The target is the nascent polypeptide-associated complex protein from Sulfolobaceae, possibly one domain of it: MKPKPSQFKNLERMLGLKTEQLDAVKVTIELKDKILIIENPTVIKMIAQGQEIYSVIGEAKEAQKEEPKVEIKDEDVKFVMEQTGKGEQEVKEALQKANGDIAKAILLLTGQET

The starting antibody Fv, with residues numbered sequentially along each chain: VH: QVKLVQSGAEVKKPGASVKVSCKASGYTSPNLVIAWVRQAPGQGLEWIGEILASKGITNYAQKFQGRATMTADTSTSTVYMELSSLRSEDTAVYYCARTDILSLATDVWGQGTTVTVSS VL: DIQMTQSPSSLSASVGDRVTITCQASQDVSKKLNWYQQKPGKAPKLLIYYAKALESGVPSRFSGSGSGTDYTFTISSLQPEDIATYYCQQAYGDEETFGGGTKVEIK

The two are predicted to dock like this:
Amino acid sequence: MKPKPSQFKNLERMLGLKTEQLDAVKVTIELKDKILIIENPTVIKMIAQGQEIYSVIGEAKEAQKEEPKVEIKDEDVKFVMEQTGKGEQEVKEALQKANGDIAKAILLLTGQET
Amino acid sequence: QVKLVQSGAEVKKPGASVKVSCKASGYTSPNLVIAWVRQAPGQGLEWIGEILASKGITNYAQKFQGRATMTADTSTSTVYMELSSLRSEDTAVYYCARTDILSLATDVWGQGTTVTVSS
Amino acid sequence: DIQMTQSPSSLSASVGDRVTITCQASQDVSKKLNWYQQKPGKAPKLLIYYAKALESGVPSRFSGSGSGTDYTFTISSLQPEDIATYYCQQAYGDEETFGGGTKVEIK
């Protein structure tokens, strides 16, 4: 009895690959200085010899990284209130505008910083 | 980049065999996959089969099983397709084409080889 | 094996028209579907793979969509150089079968 003429049903088995198309909406690649965004990409996951390879097809656009929101500490608010004589809400707003920098927040509240 | 150059036109009698060559240049990857596709006059494209050149692993369309034989010579980067027991309906242009492993599509095509089967 | 039913078999359209070609597979091909352009006397040329991904150097007026068994190829604004026959091909099954082709002509 001869075996069946072909032992492979498709190209993936011929090459020893496993592929899966991922139903992705967006791919984001975060670089050191910017972000690449690919909307409505075609994303193929390929597993070959224990390695995963992700193929992303689509046009990328650049975007700037958003700076993290700084968490304002109660102790910093109290300190700036003591140094400036300003109210709690006004101090919190200055600290957020200054990205948590106490010296800069004091300068903002005393009118010496834009 | 990769170019595929095929052997010249052939004229054959019914019952004979034909062997078409396809030489790949500019590419030496161990994952070279060559598909064979034919097109009879005025007709559409018909997939014959494919070969992984480095290992000689083949996959044939059921219609051609037993008549088509694909082989590879990796030292010359050449793939061959032999079709036996020719009939007049085998008259066609025979194309080889490289299958890209990332796209699973044939992105580079040979120029075609005309095979005419007439009595 | 997977049968591909491509329609229409031919069409005529004016320059600037939107052209739509469909392929229906006899079973789910999981978006492993390619589109080719063939001009008279030339070998086919790959335009689209994985149902919607555009091959490098192919103009953006060409697009593809679909899933499962139903796939669509679109030329958003037909140009004179787009006169050709277009073929779909599934790359999912044991045989990587083509559709019957669609001949596109200018009125």

Every structure and every effect on binding described here comes from a prediction model; none was measured in a laboratory.

The first design carries one substitution, light-chain Tyr92Glu in CDR-L3, and predicted binding is about the same, so the starting antibody stays the running best. Tyr92 has no steady contact with the target, and Glu92 only grazes the target's Asn10, although the pose shifts somewhat. With so little contact before or after, there is probably not much here for a change of side chain to alter.

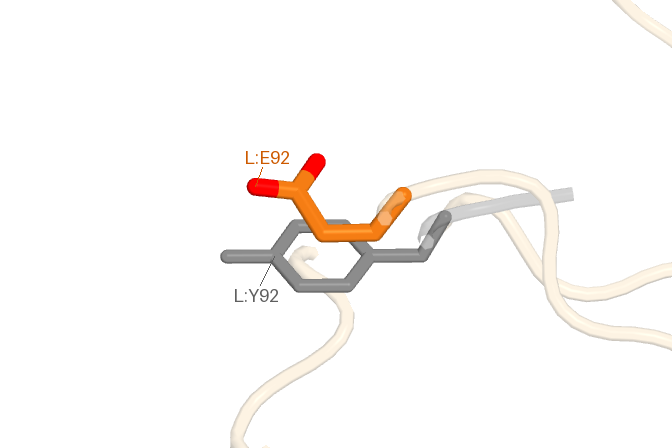
Close-up of light-chain Tyr92Glu, with the old side chain gray and the new one orange; target residues are blue in these views, but none is close enough to be drawn here. These views use one predicted model apiece and draw its polar contacts as dashes; some don't hold up in repeat predictions, and the text doesn't count them.

The next design combines heavy-chain Thr28Ile in CDR-H1, heavy-chain Thr99Ile in CDR-H3 and light-chain Glu96Ser in CDR-L3. Predicted binding is unchanged overall, and the running best stays as it was. Residue 28 touches nothing steadily in either form. At 99, both threonine and isoleucine rest against the target's Leu11. Glu96 has only a marginal contact with Leu11, and Ser96 loses it. The likely reading is that none of these side chains carries much of the interface, though opposing small effects could also cancel out.

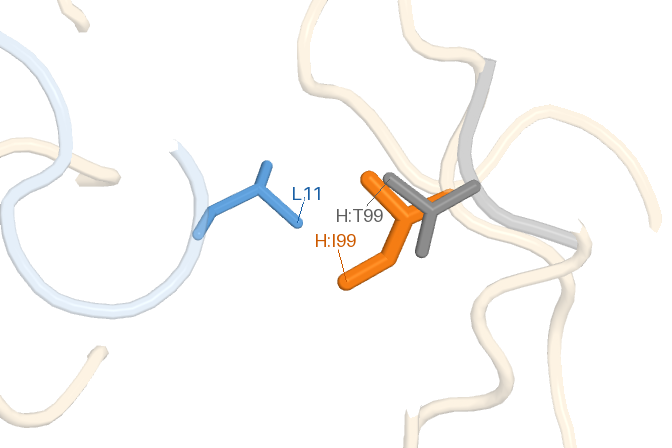
Close-up of heavy-chain Thr99Ile beside the target's Leu11.

Heavy-chain Ile57Tyr, in CDR-H2, is tried alone. Predicted binding is stronger, and this design becomes the running best. Ile57 just reaches the target's Met14, whereas Tyr57 lies against Ser6, Phe8 and Met14. Nearby, heavy-chain Val33 gains contact with Met14, Glu50 gains Leu11, and the backbone of Thr58 hydrogen-bonds with that of Ser6; heavy-chain Thr99 gives up Leu11. A plausible reason is that the larger, aromatic side chain covers more of a largely nonpolar stretch of the target.

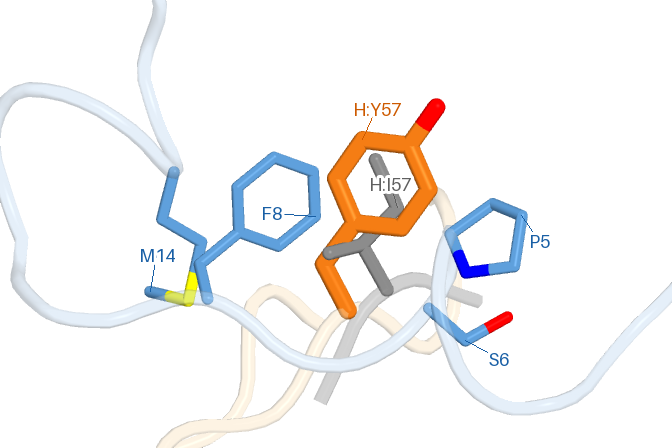
Close-up of heavy-chain Ile57Tyr with the target's Pro5, Ser6, Phe8 and Met14.

One position along, the substitution is heavy-chain Thr58Ser, and predicted binding holds level, so the Tyr57 design carries on as the running best. Thr58 pairs backbone to backbone with the target's Ser6 and Phe8, and Ser58 keeps both hydrogen bonds. Since these bonds belong to the main chain, trimming a methyl group from the side chain would be expected to matter little.

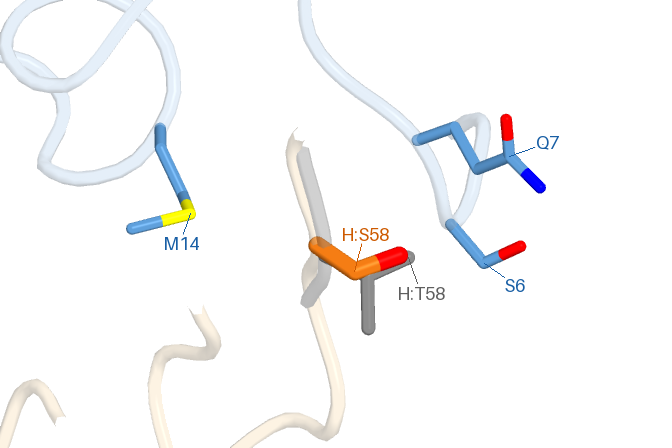
Close-up of heavy-chain Thr58Ser with the target's Ser6, Gln7 and Met14.

Three substitutions come together next: heavy-chain Leu52Val in CDR-H2, light-chain Ala53Ser in CDR-L2 and light-chain Asp94Met in CDR-L3. Predicted binding is far weaker, and the running best is kept. In that running best, Leu52 packs against the target's Met14 and Leu15, Ala53 against Thr42, and Asp94 against Lys9. The model can't place the new design reliably, so its contacts can't be read. Asp94Met does remove a negative charge close to a lysine, which may hurt, but the trio doesn't show which change is to blame.

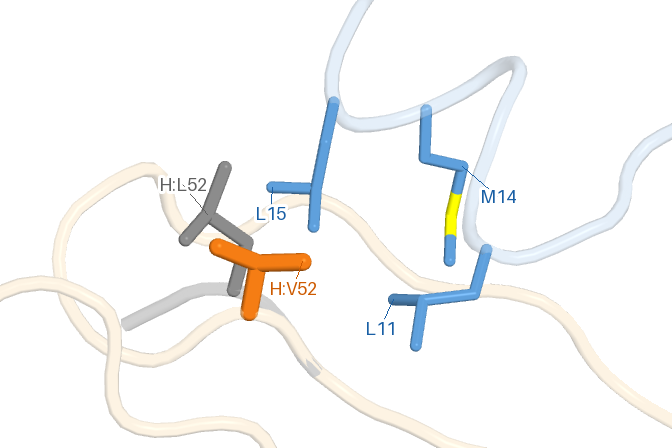
Close-up of heavy-chain Leu52Val with the target's Leu11, Met14 and Leu15.

Light-chain Lys52Arg, in CDR-L2, leaves predicted binding about where it was, and the running best does not change. The side chain of Lys52 hydrogen-bonds to the backbone of the target's Pro41 and packs on Thr42. Arg52 gives up Thr42 but hydrogen-bonds to the backbone of both Asn40 and Pro41. Arginine is also long and positively charged, which probably explains why it can stand in for lysine.

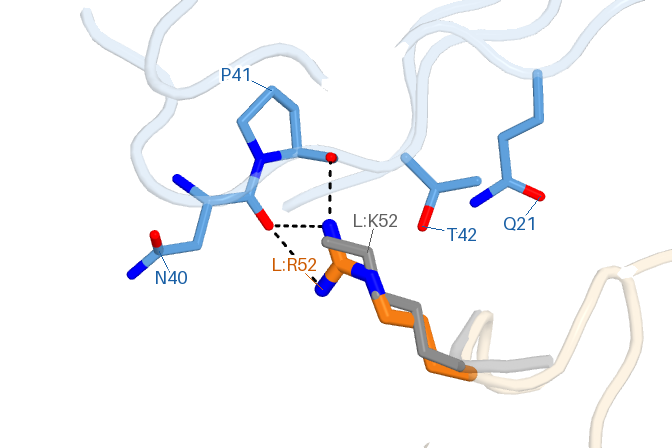
Close-up of light-chain Lys52Arg with the target's Gln21, Asn40, Pro41 and Thr42.

In CDR-H3, the substitution is heavy-chain Leu104Gly. Predicted binding is weaker, and the running best stands. Leu104 sits against the target's Leu11 and Glu12, while Gly104 has no steady contact. The pose moves as well: heavy-chain Val33, Glu50 and Leu52 all lose Met14, and light-chain Tyr50 picks up Thr42. Glycine has no side chain to fill the space next to Leu11, which likely accounts for at least part of the loss.

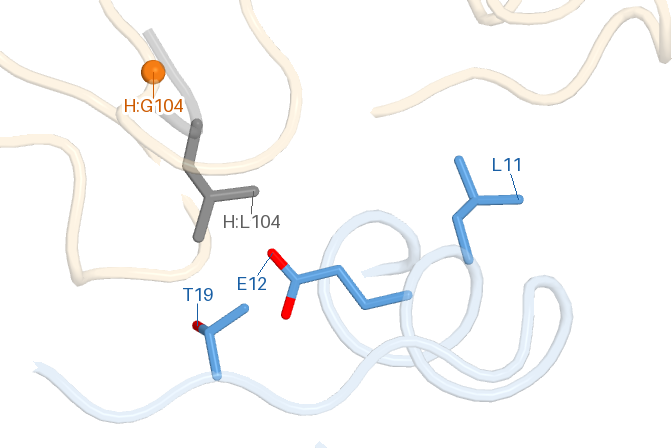
Close-up of heavy-chain Leu104Gly with the target's Leu11, Glu12 and Thr19.

The same position is tried as heavy-chain Leu104Met, and here predicted binding is about equal to the running best, which is retained. Met104 still packs on the target's Leu11 but no longer on Glu12, and heavy-chain Val33 loses Met14. Methionine is nonpolar and similar in size to leucine, so it can presumably do much the same job against Leu11.

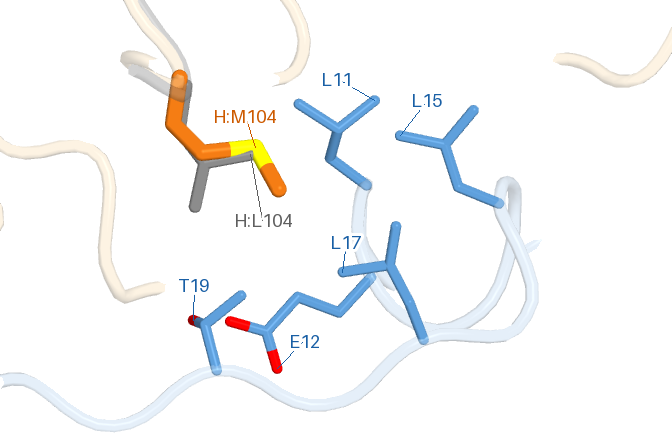
Close-up of heavy-chain Leu104Met with the target's Leu11, Glu12, Leu15, Leu17 and Thr19.

Back in CDR-L2, light-chain Lys52Asn gives weaker predicted binding, so the running best still has Lys52. Asn52 hydrogen-bonds to the target's Gln21, but the bond to the backbone of Pro41 and the packing on Thr42 are gone, and light-chain Tyr49 loses Ile57. Asparagine is shorter and uncharged. Set beside the arginine result, this suggests that length, positive charge or both matter here.

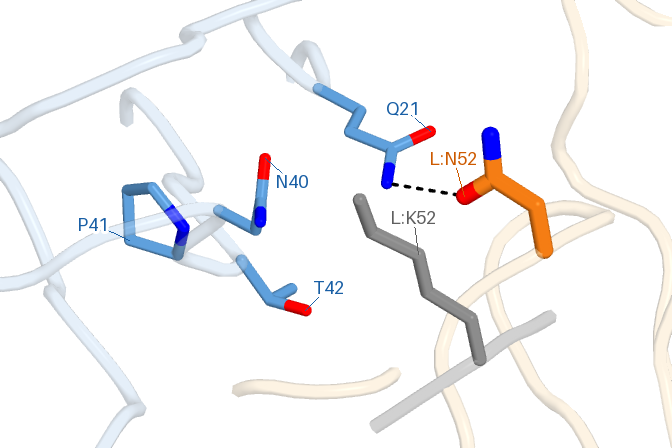
Close-up of light-chain Lys52Asn with the target's Gln21, Asn40, Pro41 and Thr42.

Another triple design brings heavy-chain Asn59His in CDR-H2, light-chain Ala53Pro in CDR-L2 and light-chain Gly93Asn in CDR-L3. It comes out with weaker predicted binding and is not carried forward. Asn59 packs on the target's Phe8 and hydrogen-bonds to the backbone of Lys9; His59 turns to Asn10 instead. Pro53 keeps Thr42 and adds Ile57, while residue 93 makes only marginal contact either way. Light-chain Ala91 and Asp94 gain hydrogen bonds, but heavy-chain Val33 and Glu50 lose Met14, and Tyr57 loses Phe8. The lost contacts around Phe8 and Met14 may outweigh the gains, though no single substitution can be blamed.

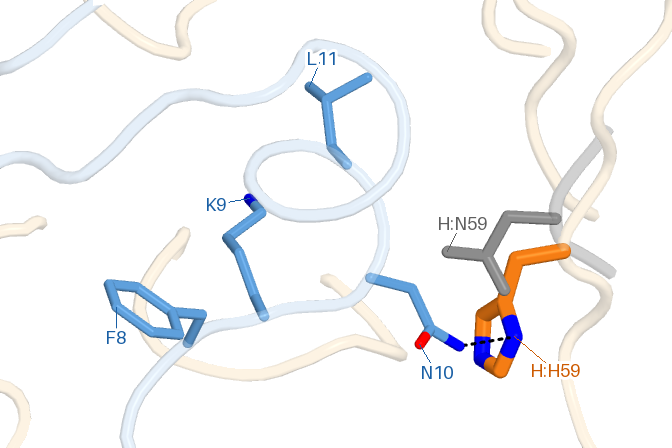
Close-up of heavy-chain Asn59His with the target's Phe8, Lys9, Asn10 and Leu11.

Light-chain Lys32Tyr, in CDR-L1, is a single substitution with a large effect: predicted binding is far weaker, and the running best keeps its lysine. Lys32 forms a salt bridge with the target's Glu12 and both hydrogen-bonds to and packs on Thr19. The model gives no trustworthy pose for Tyr32, so its new contacts are unknown. Still, tyrosine has no positive charge to pair with Glu12, and that is the likeliest cause.

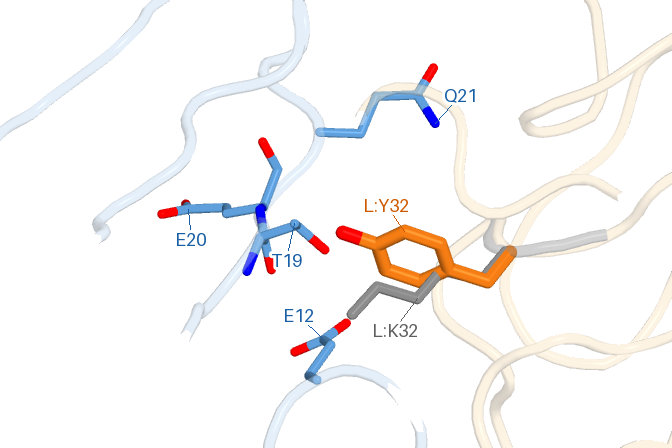
Close-up of light-chain Lys32Tyr, the variant laid onto the earlier design's pose, with the target's Glu12, Thr19, Glu20 and Gln21.

Now heavy-chain Tyr57Arg is combined with light-chain Tyr49Phe, a framework position, and light-chain Tyr50Leu in CDR-L2. Predicted binding is weaker, and the running best remains in place. Arg57 holds on to the target's Met14 but loses Ser6 and Phe8. Phe49 still packs on Ile57, and Leu50 keeps Ile44 while exchanging Gln21 for Thr42. Elsewhere in the heavy chain, Val33 loses Met14, Glu50 loses Leu11 and Thr58 loses its backbone bond with Ser6, while Thr99 gains Leu11. Replacing an aromatic side chain with a charged one at 57 is a reasonable suspect, but the combination can't confirm it.

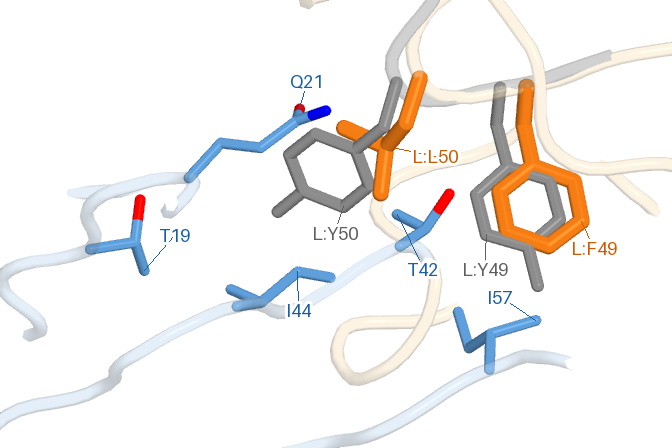
Close-up of light-chain Tyr50Leu and Tyr49Phe with the target's Thr19, Gln21, Thr42, Ile44 and Ile57.

Heavy-chain Leu102Ile, in CDR-H3, makes no real difference to predicted binding, and the running best is unchanged. Leu102 packs on the target's Met46; Ile102 touches Met46 and Ser55 only lightly. The two side chains are equally nonpolar and the same size, which probably keeps the cost small.

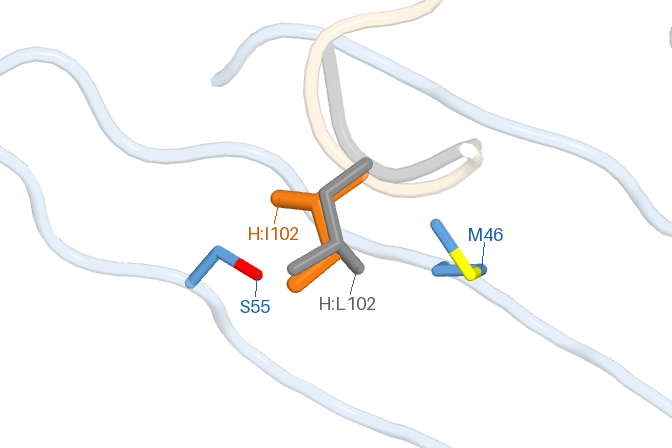
Close-up of heavy-chain Leu102Ile with the target's Met46 and Ser55.

Position 58 returns as heavy-chain Thr58Ala, with predicted binding again about the same and the running best kept. This time the backbone bonds with the target's Ser6 and Phe8 no longer appear. Ala58 makes only faint contacts from Pro5 to Phe8 and with Met14, and heavy-chain Tyr60 loses Gln7. Those losses would suggest a penalty, and the contacts don't explain why none is predicted.

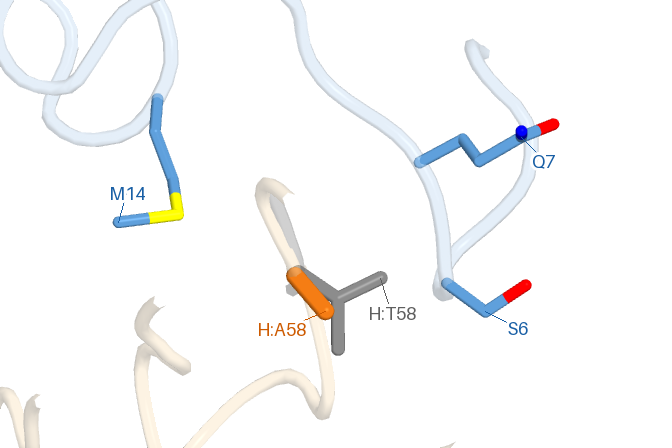
Close-up of heavy-chain Thr58Ala with the target's Ser6, Gln7 and Met14.

Three heavy-chain substitutions are made at once: Leu52Ala and Tyr57Ile in CDR-H2, and Leu104Tyr in CDR-H3. Predicted binding is far weaker, and the running best goes on without them. There, Leu52 packs on the target's Met14 and Leu15, Tyr57 on Ser6, Phe8 and Met14, and Leu104 on Leu11 and Glu12. No reliable pose emerges for the new design. Shrinking two side chains that pack on Met14 probably hurts, but how much each of the three contributes stays open.

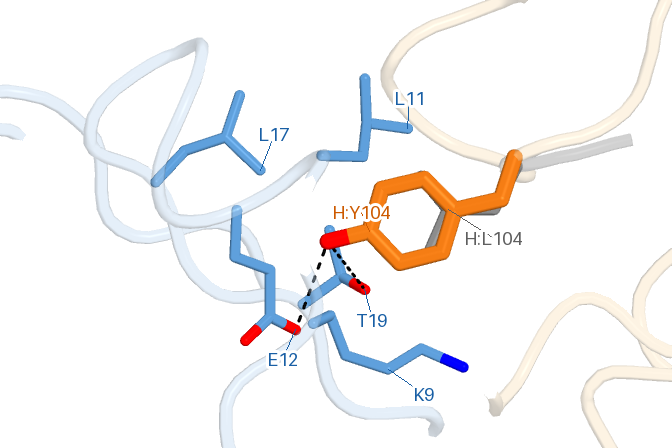
Close-up of heavy-chain Leu104Tyr with the target's Lys9, Leu11, Glu12, Leu17 and Thr19.

Light-chain Ala91Trp, in CDR-L3, is tested by itself. Predicted binding is stronger, and this design takes over as the running best. Ala91 has no steady contact, while Trp91 packs on the target's Glu12. The backbones of light-chain Tyr92 and Gly93 also gain hydrogen bonds to Asn10. On the other side of the ledger, heavy-chain Val33 and Leu52 lose Met14, and light-chain Lys32 loses its hydrogen bond to Thr19. The gain probably reflects a large side chain reaching the target where a small one couldn't.

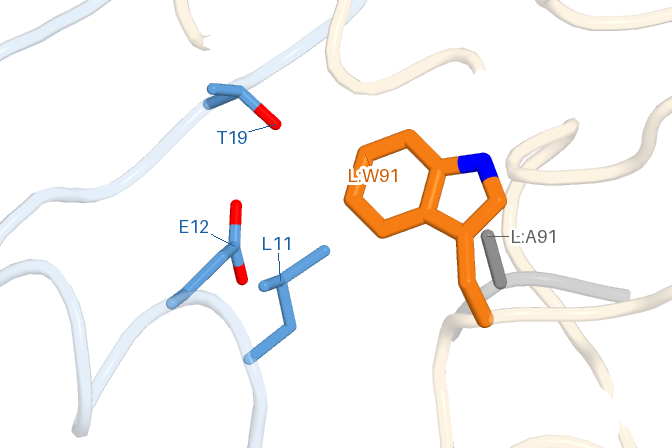
Close-up of light-chain Ala91Trp with the target's Leu11, Glu12 and Thr19.

Building on Trp91, one design joins heavy-chain Thr58Phe, heavy-chain Leu104Met and light-chain Tyr50Trp. Predicted binding is stronger again, and this becomes the running best. Phe58 keeps the backbone pairing with the target's Ser6 and Phe8 and packs on Ser6 and Gln7, though the threonine side chain's own bond to the backbone of Ser6 is lost. Met104 contacts Leu15 as well as Leu11. Trp50 keeps Gln21 and Ile44 and adds Thr19 and Glu20. Heavy-chain Leu52 regains Met14, and Asn59 bonds to the backbone of Lys9, while Tyr60 loses Gln7 and light-chain Tyr92 and Gly93 lose Asn10. Two larger aromatic side chains plausibly add contact area, but the credit can't be divided; Leu104Met alone was neutral in an earlier background.

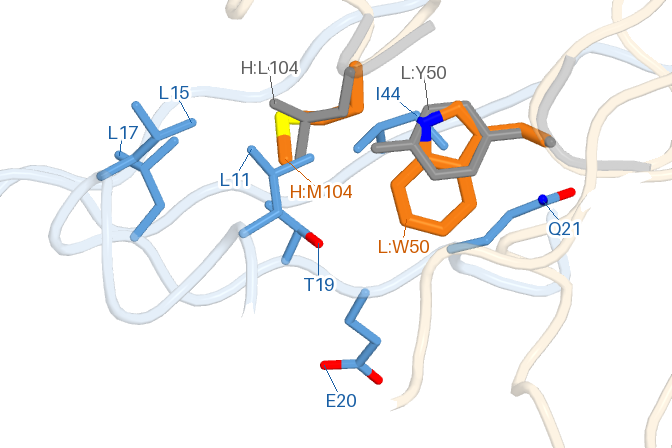
Close-up of light-chain Tyr50Trp and heavy-chain Leu104Met with the target's Leu11, Leu15, Leu17, Thr19, Glu20, Gln21 and Ile44.

The design that follows has heavy-chain Asn31Arg in CDR-H1, heavy-chain Ile101Val in CDR-H3 and light-chain Glu96Ser in CDR-L3. Predicted binding stays about the same, and the running best is not replaced. Arg31 gains a hydrogen bond to the backbone of the target's Leu15, where Asn31 had no steady contact. Val101 still packs on Leu15, and Ser96 loses a marginal touch on Leu11. The added bond yields no visible gain, perhaps because it sits at a site that contributes little.

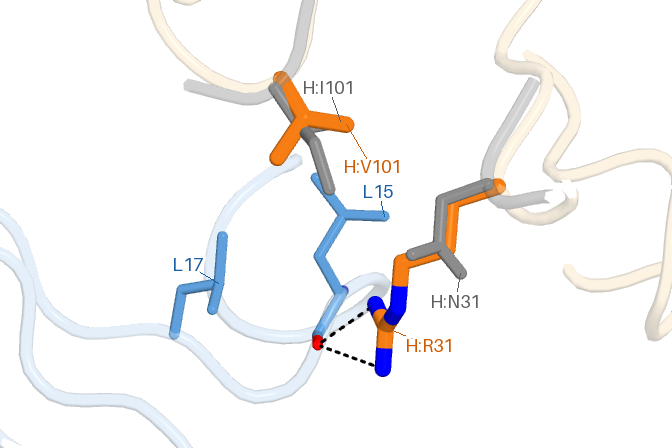
Close-up of heavy-chain Ile101Val and Asn31Arg with the target's Leu15 and Leu17.

That was the last trial, so the best design overall is the one with heavy-chain Tyr57, Phe58 and Met104 and light-chain Trp50 and Trp91. Its predicted binding is far stronger than the starting antibody's, and the model is moderately confident in its interface: VH: QVKLVQSGAEVKKPGASVKVSCKASGYTSPNLVIAWVRQAPGQGLEWIGEILASKGYFNYAQKFQGRATMTADTSTSTVYMELSSLRSEDTAVYYCARTDILSMATDVWGQGTTVTVSS VL: DIQMTQSPSSLSASVGDRVTITCQASQDVSKKLNWYQQKPGKAPKLLIYWAKALESGVPSRFSGSGSGTDYTFTISSLQPEDIATYYCQQWYGDEETFGGGTKVEIK

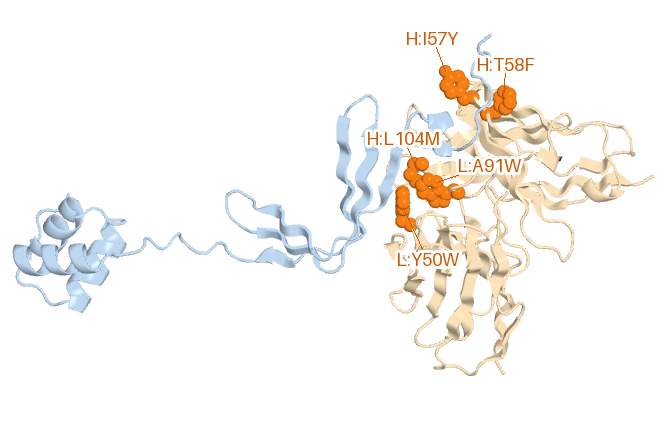
The whole final complex, with the target pale blue, the binder pale orange, and the side chains that differ from the start shown as orange spheres.

So what does this target want from a binder? The predictions favor nonpolar and aromatic heavy-chain side chains over the target's Phe8, Leu11, Met14 and Leu15. Tyrosine at heavy-chain 57 is the best supported, since it helped by itself. Position 104 wants a nonpolar side chain of leucine or methionine size; glycine is predicted to cost binding. Leucine at 52 looks worth keeping, although its smaller replacements were only tried in combinations that failed. Position 58 tolerates serine and alanine, and phenylalanine there appears only within a successful trio.

On the light chain, keep a positive charge at 32 to face Glu12: tyrosine there is predicted to be very costly. At 52, lysine or arginine suits the stretch around Pro41, and asparagine does not. Tryptophan at 91 is favored on its own evidence, while tryptophan at 50, lying along Thr19 to Gln21 and Ile44, shares its credit with two other changes. Aspartate at 94, near Lys9, is prudent to keep, though its loss was never tested alone. Light-chain 92 looks like a place where changes do little. Above all, the predictions warn against trimming the nonpolar contacts or removing the charge that meets Glu12.